# Fitting an antibody to the helices of a Pseudomonas DUF1652 protein

The target is a DUF1652 domain-containing protein from Pseudomonas, and this sequence may cover just one domain of it.

Target sequence: MFLSALELRNIIESSFLPKRCQCTLTPELSMTIKVYSDRETDHLDLIKTGIDAKHLNGCREINELITELREDMQKRADVQPLHPDRKAL

The site spans two helical stretches and the loop residues that lead into them. The binder is an antibody Fv, with heavy and light chains each numbered sequentially, not by an antibody scheme.

Starting design: VH: QVQLVQSGAEVKKPGSSVKVSCKASGGTSDILAISWVRQAPGQGLEWMGGIFPTVGKANYAQKFQGRVTITADESSAYMELSSLRSEDTAVYYCATFTLTEPPTAFEYWGQGTLVTVSS VL: DIQMTQSPSTLSASVGDRVTITCRASQNIYNYLAWYQQKPGKAPNLLIYKASNLQTGVPSRFSGSGSGTEFTLTISSLQPDDLATYYCQQNYDNYTFGQGTKVEVK

Predicted starting complex, target first:
Amino acid sequence: MFLSALELRNIIESSFLPKRCQCTLTPELSMTIKVYSDRETDHLDLIKTGIDAKHLNGCREINELITELREDMQKRADVQPLHPDRKAL
Amino acid sequence: QVQLVQSGAEVKKPGSSVKVSCKASGGTSDILAISWVRQAPGQGLEWMGGIFPTVGKANYAQKFQGRVTITADESSAYMELSSLRSEDTAVYYCATFTLTEPPTAFEYWGQGTLVTVSS
Amino acid sequence: DIQMTQSPSTLSASVGDRVTITCRASQNIYNYLAWYQQKPGKAPNLLIYKASNLQTGVPSRFSGSGSGTEFTLTISSLQPDDLATYYCQQNYDNYTFGQGTKVEVK
Repeated sequence: MFLSALELRNIIESSFLPKRCQCTLTPELSMTIKVYSDRETDHLDLIKTGIDAKHLNGCREINELITELREDMQKRADVQPLHPDRKAL
Repeated sequence: QVQLVQSGAEVKKPGSSVKVSCKASGGTSDILAISWVRQAPGQGLEWMGGIFPTVGKANYAQKFQGRVTITADESSAYMELSSLRSEDTAVYYCATFTLTEPPTAFEYWGQGTLVTVSS
Repeated sequence: DIQMTQSPSTLSASVGDRVTITCRASQNIYNYLAWYQQKPGKAPNLLIYKASNLQTGVPSRFSGSGSGTEFTLTISSLQPDDLATYYCQQNYDNYTFGQGTKVEVK
């Protein structure tokens, strides 16, 4: 993999600014992405789990992922916003 | 909406180095990567390399590995080509790969920078 | 590197003609192929992305087709504004351009 886990997380998290985004990666390269509302702390605009990061090797793959996530966020905003059930920690 | 403005033309001697800058403005938060493409007079387009500015990670075409260095700061990318030869005379373009639905191609290009290498 | 071969190198056509430019990849690139137009002294302009998708603002007389290793750019009715050099580019594994096709008036 050309990008380290840290580099990949930083790229993905930055692509959602000014919204806060938390990207986590397991040793098996399974990725979870949370995007928080910029209107209210602790509200999620998106949560996506089980993303296979093994093939996120460049601009093409990263762009396709981010575009899909942005579309998913728009669909959720049109139906209902996500609301986390409990805080981290 | 992204605008890319490059530094001015350069005249260089063989064996020297050149550093071309590319300043991004406008919707820069959507820029995923900035690439450098060159075009010798009367010739085609040649990708040299690119950078993820967020993390400073650069990737280079095999042909240029070892001679080209691509860096970035918050608003600009830079391409440095060392050990210049006459065949490096070309127009050098910067171009963006942005987070948009989805061209997965170079949407925005700088105006080009002519680098002339001659004795 | 993935090699991209365009044909023809130069094409002479009259206004109103249907123009076809082909591009071949040295390996399967699926649909990860873009087409650019370049006029003298100008930066390239994106025409087509992902083999067949028209970039915003590009006239509908431009179309792209193909997948795998064989790709075609078509101009259904050549206009004077279309006289330019055209490049294909793969973006499956880094980026490689074809050598270009210059379209001229007969």

On the target, L3, I11, C59, I62 and I66 offer hydrophobic surface, with the charged E7, R60, E64 and R70 around them. Binder residues are marked heavy or light throughout, and the starting design is the current lead until another outranks it. Every structure and outcome here is a computed prediction, with no measured affinity behind it.

## The loops that meet at C59

What happens with N91P and Y95W in light CDR3? The design ranks far worse, and the model cannot place it reliably on the target. In the current lead, light N91 hydrogen-bonds through its backbone to the target's R60, while light Y95 grazes C59. Proline may distort that backbone, or tryptophan may be too bulky; the pair cannot be separated.

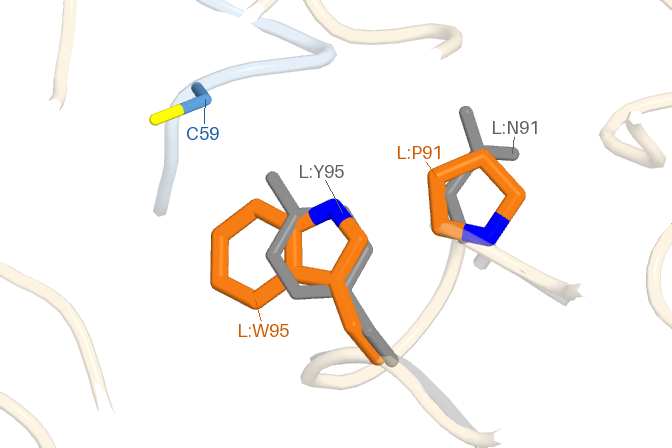
Light N91P and Y95W near target C59, laid onto the earlier pose, with old side chains gray, new ones orange and target residues blue. Each close-up shows one of several predicted models, with close polar atoms joined by dashes; the description keeps to bonds found in a majority of the models.

How do heavy F52V and K57R fare? By the model, this design is far less likely to bind, and its position is uncertain. Heavy F52 normally lies against the target's L3, I11, G58, C59 and I62, a span that valine is probably too small to cover. Arginine keeps the charge heavy K57 uses to pair with E7, but its different shape could also contribute.

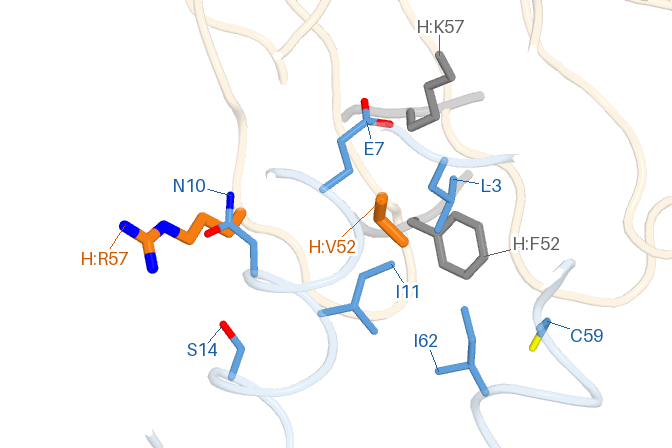
Heavy F52V and K57R with target L3, E7, N10, I11, S14, C59 and I62.

What about F97P and T98N in heavy CDR3? They rank far worse, with no dependable binding mode. Heavy F97 rests against the target's C59 and N63, and heavy T98 only brushes N63. Proline removes the aromatic ring and constrains the base of the loop, a plausible cause, though not an isolated one.

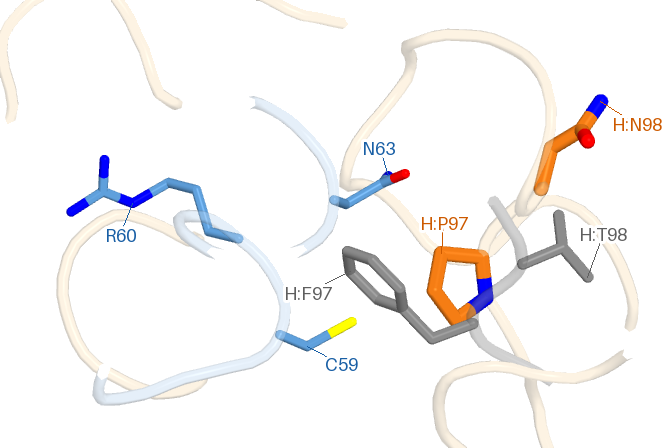
Heavy F97P and T98N with target C59, R60 and N63.

## The polar edges of the site

What comes of pairing heavy T54Y with light Y32H? The ranking falls steeply, and the model settles on no clear arrangement. Light Y32 lies along the target's R60 and E64 and hydrogen-bonds to E64, which the shorter histidine may not reach. Tyrosine also adds considerable bulk where heavy T54 meets I11.

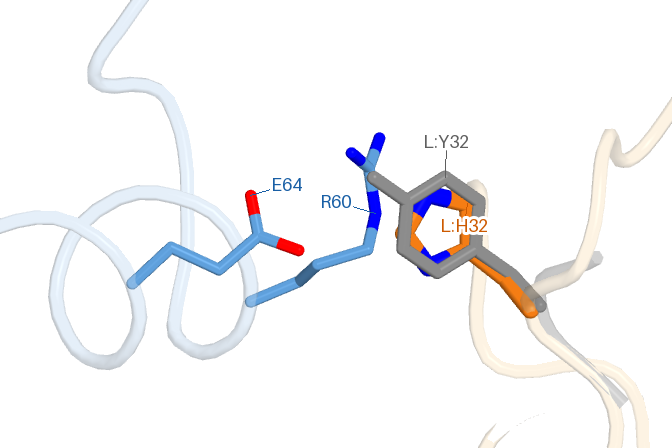
Light Y32H, laid onto the earlier pose, with target R60 and E64.

How does the model judge heavy E101M with light K50H? It finds the design far less likely to bind and cannot dock it convincingly. Methionine removes a negative charge near the target's E71, which looks favorable on paper. But light K50 forms a salt bridge with E64 that a mostly neutral histidine would struggle to keep. Neither effect is tested alone.

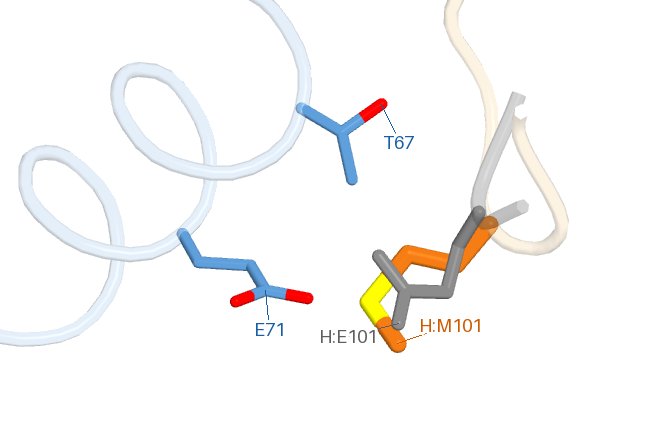
Heavy E101M with target T67 and E71.

Where do heavy A58V and F97Y leave things? The design ranks far worse, again without a trustworthy placement. Heavy A58 only skims the target's F2, while heavy F97 sits against C59 and N63. Both mutations add bulk, and the tyrosine hydroxyl may lack room or a partner, but that is conjecture.

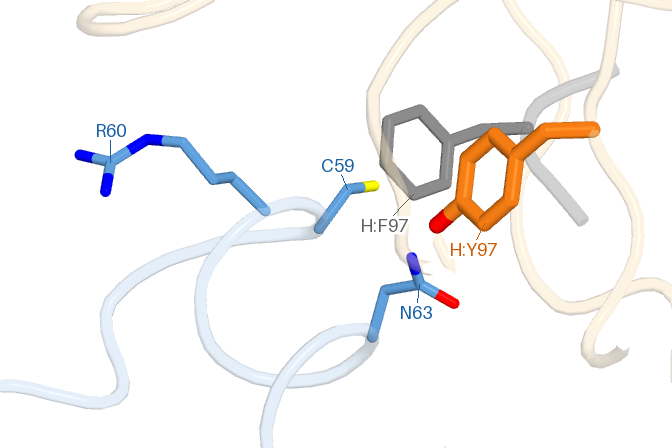
Heavy F97Y, laid onto the earlier pose, with target C59, R60 and N63.

What do heavy K57H and light Y92F do? This design ranks better and becomes the current lead. Heavy H57 trades the salt bridge with the target's E7 for a hydrogen bond, stays against L3 and touches M1 in place of F2. A compact polar ring may suit this mix of greasy and acidic neighbors. Light F92 keeps both the backbone hydrogen bond and the side-chain contact with R60, so the hydroxyl seems dispensable. The gain comes even as heavy F52 draws away from G58 and heavy T54 from I11.

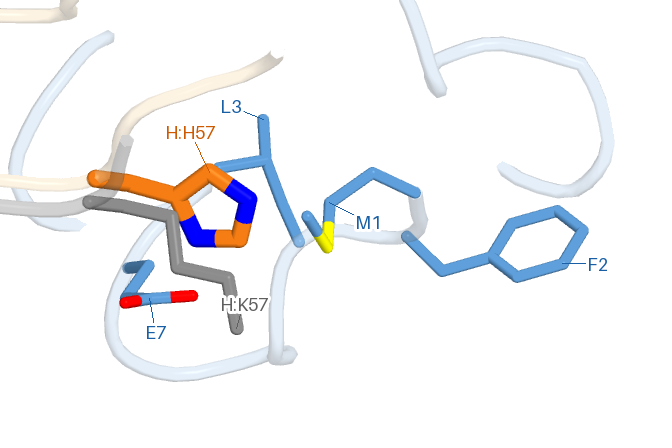
Heavy K57H with target M1, F2, L3 and E7.

## Along the helices

What follows from heavy A33F and T54V? The model rates the design more likely to bind, and both mutations are carried forward. Alanine at heavy 33 hardly reached the target's C59, whereas phenylalanine sits against it. At heavy 54, threonine's glancing contacts with I11 and S14 give way to valine's firmer contact with S14. Filling these spaces with nonpolar side chains is a likely explanation, with the credit shared.

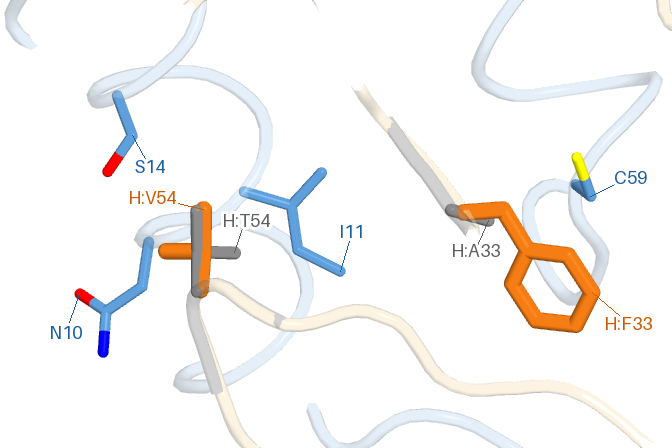
Heavy T54V and A33F with target N10, I11, S14 and C59.

How do two lysines in heavy CDR3, E101K and P103K, perform? They rank better, giving a new current lead. Neither original residue held a steady contact, and the lysines make only light ones: both with the target's N63, and heavy K101 also with T67. Their neighbors change more. Heavy P102 now meets E64, and heavy T104 swaps a packing contact with N63 for a hydrogen bond. The loop may be settling differently, and positive charge could suit a helix carrying E64 and E71.

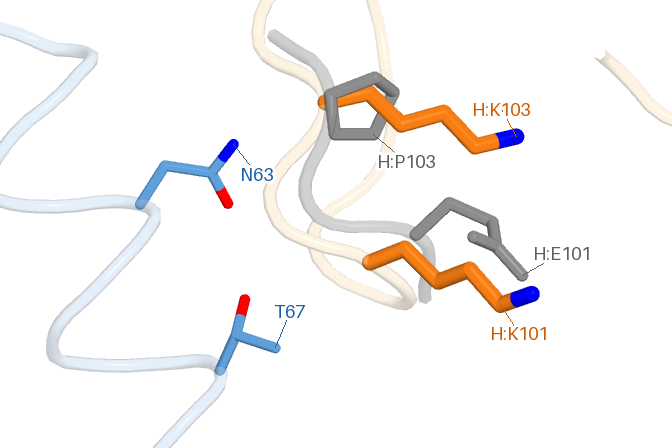
Heavy E101K and P103K with target N63 and T67.

What if heavy F97L accompanies light F92Y? The ranking is about the same, so the current lead stays. Leucine keeps the target's N63 but loses C59, and the restored tyrosine holds R60 as before. Heavy T98 and T104 gain backbone hydrogen bonds to N63, while T104 loses its earlier bond there and heavy L99 gives up its contact with N63 and its bond to T67. These exchanges may roughly cancel.

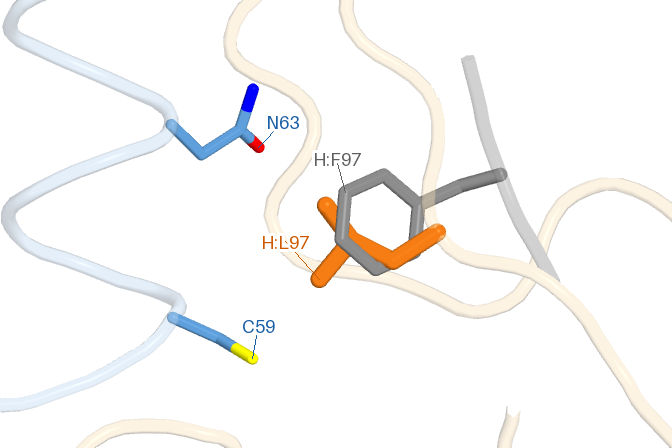
Heavy F97L with target C59 and N63.

What is the effect of heavy L32Y with light F92H? This design is less likely to bind, by the model. Tyrosine keeps leucine's contacts with the target's C59, I62 and N63, reaches I11, and hydrogen-bonds to the backbone of C59 and N63. Heavy V54 also gains I11, and light Y32 bonds to R60. However, heavy F52 loses I62, heavy P102 loses E64 and heavy L99 loses its bond to T67, while light H92 retains only the backbone bond to R60. The larger ring at heavy 32 may be displacing its neighbors. New contacts do not guarantee a better design.

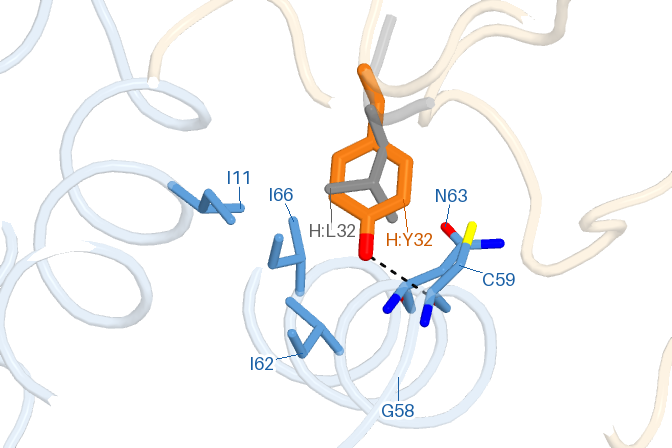
Heavy L32Y with target I11, G58, C59, I62, N63 and I66.

## The rim of the interface

What changes with heavy T100S and light Y95L? The design ranks about level with the current lead and is not kept. The original residues only graze the target's T67 and C59, respectively, and their smaller replacements make no lasting contact. Heavy H57 picks up M1, but little seems to depend on any of these touches.

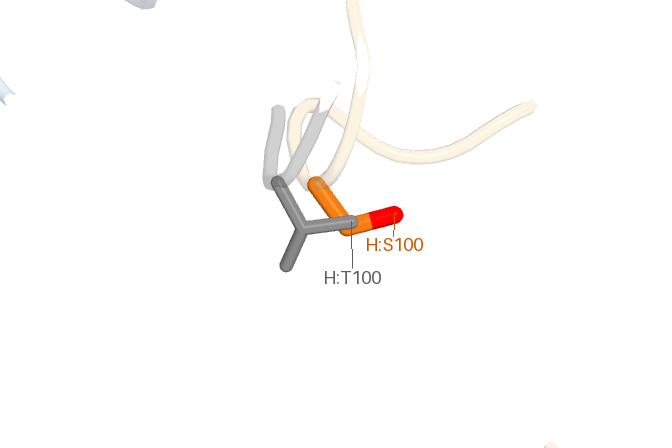
Heavy T100S, with no target residue close enough to be drawn.

And heavy V54T together with light F92D? Predicted binding is essentially unchanged, as is the current lead. Threonine loosens the contact with the target's S14 and just brushes N10 and I11. Aspartate keeps the backbone bond to R60 and replaces ring contact with a salt bridge. Light Y32 gains a hydrogen bond to R60, while light K50 loses its salt bridge with E64. R60 apparently accepts either an aromatic or an acidic partner.

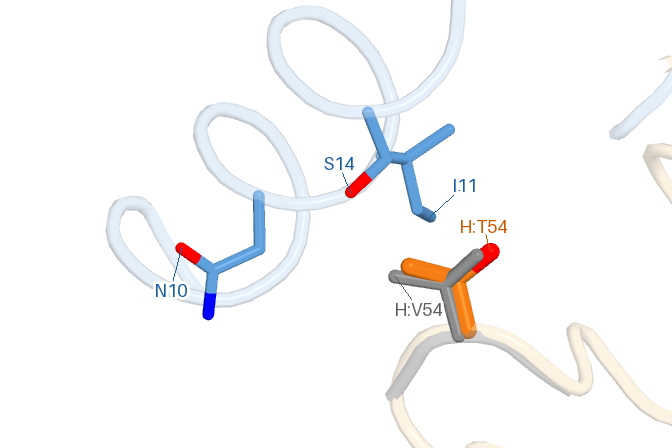
Heavy V54T with target N10, I11 and S14.

How do S29R and D30N in heavy CDR1 compare? They rank about the same and are set aside. Heavy 29 goes from no steady contact to skimming the target's S14. Heavy 30 gives up its salt bridge with R70 and only grazes L17. Heavy H57 gains M1, while heavy F97 loses N63 and heavy L99 its bond to T67. The contacts do not explain the even result, though the R70 bridge appears expendable here.

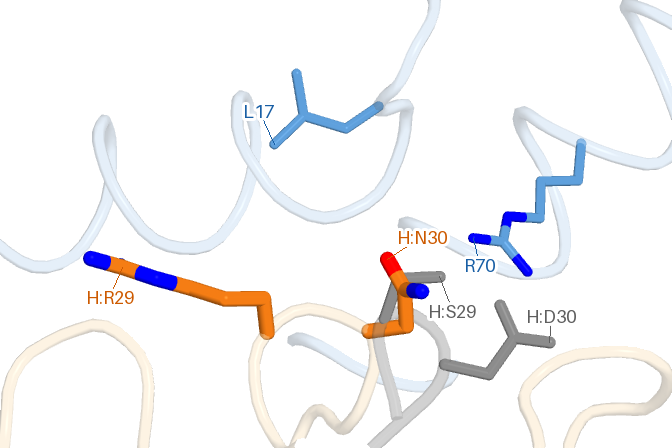
Heavy D30N and S29R with target L17 and R70.

## The heavy chain's hydrophobic side chains

What happens with heavy F97R and L99K? The design ranks far worse, and the antibody adopts a different pose. Heavy F97 had covered the target's C59 and N63, while heavy L99 lay along N63, I66 and R70 with a backbone bond to T67. Now the arginine forms a salt bridge with E7, on the other helix, and the lysine has no stable partner. The original surface probably cannot accommodate charges in both places.

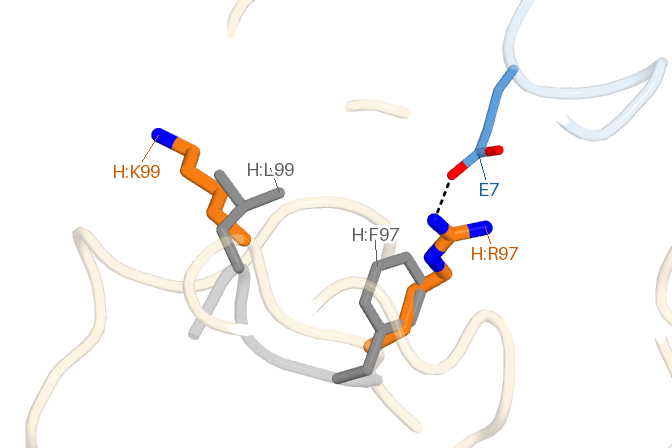
Heavy L99K and F97R with target E7, the old binder laid onto the new pose.

How does heavy F52L do alongside light Y32R? By the model, binding is far less likely, and no reliable complex emerges. Leucine may not span the target's L3, I11, C59 and I62 as phenylalanine does. Arginine could pair with E64, but it replaces the tyrosine ring with a positive charge beside R60. Either mutation could be responsible.

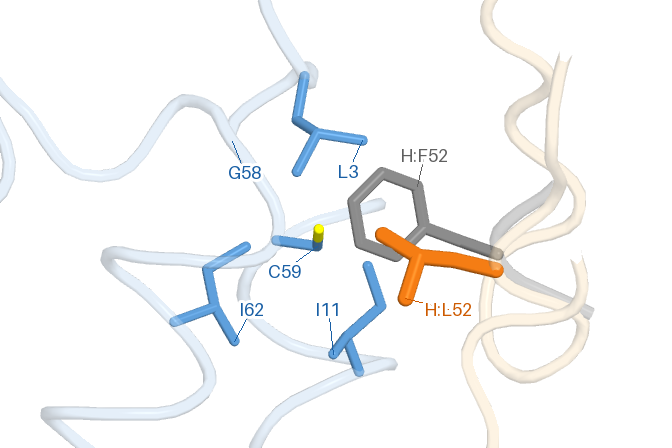
Heavy F52L, laid onto the earlier pose, with target L3, I11, G58, C59 and I62.

What do heavy F33K and T100R bring? They rank worse than the current lead. Lysine still lies against the target's C59, but puts a charge in largely nonpolar surroundings, a possible cost. Arginine brushes N63 as well as T67. Heavy V54 gains I11 and heavy H57 gains M1, yet heavy L32 loses N63, heavy P102 loses E64 and heavy L99 loses its bond to T67.

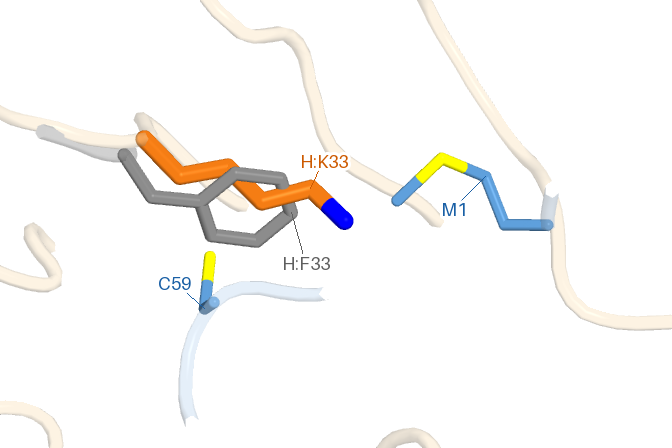
Heavy F33K with target M1 and C59.

## What this target wants from a binder

The best design carries heavy A33F, T54V, K57H, E101K and P103K, plus light Y92F. It ranks far better than the start, and its predicted interface is confident.

Final design: VH: QVQLVQSGAEVKKPGSSVKVSCKASGGTSDILFISWVRQAPGQGLEWMGGIFPVVGHANYAQKFQGRVTITADESSAYMELSSLRSEDTAVYYCATFTLTKPKTAFEYWGQGTLVTVSS VL: DIQMTQSPSTLSASVGDRVTITCRASQNIYNYLAWYQQKPGKAPNLLIYKASNLQTGVPSRFSGSGSGTEFTLTISSLQPDDLATYYCQQNFDNYTFGQGTKVEVK

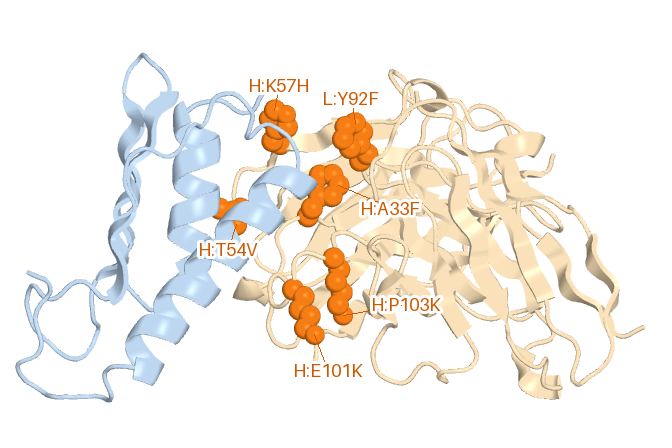
The final complex, with the target pale blue, the binder pale orange and side chains that differ from the start as orange spheres.

Because the mutations came in pairs, preferences at single positions are inferences. The predictions favor a hydrophobic center: heavy L32, F33, F52 and F97 around the target's C59, with F52 extending to L3, I11 and I62, and heavy L99 along I66. Leucine is tolerated at heavy 97, while designs with proline, tyrosine or arginine there rank far worse.

Around that center, they favor valine or threonine at heavy 54, valine at heavy 55 against I11, histidine at heavy 57 facing E7, and lysines at heavy 101 and 103, with heavy T104 bonding to N63. Light Y32 and K50 face E64 and are best retained. Light 92 holds R60 through its backbone and accepts phenylalanine, tyrosine or aspartate. Heavy 29, 30 and 100 and light 95 allow some variation.

The predictions argue against shrinking heavy F52, enlarging heavy L32, replacing light Y32, introducing proline at light 91 or heavy 97, and putting charges at heavy 33, 97 or 99. They favor keeping the side chains over C59 nonpolar and placing charge at the edges.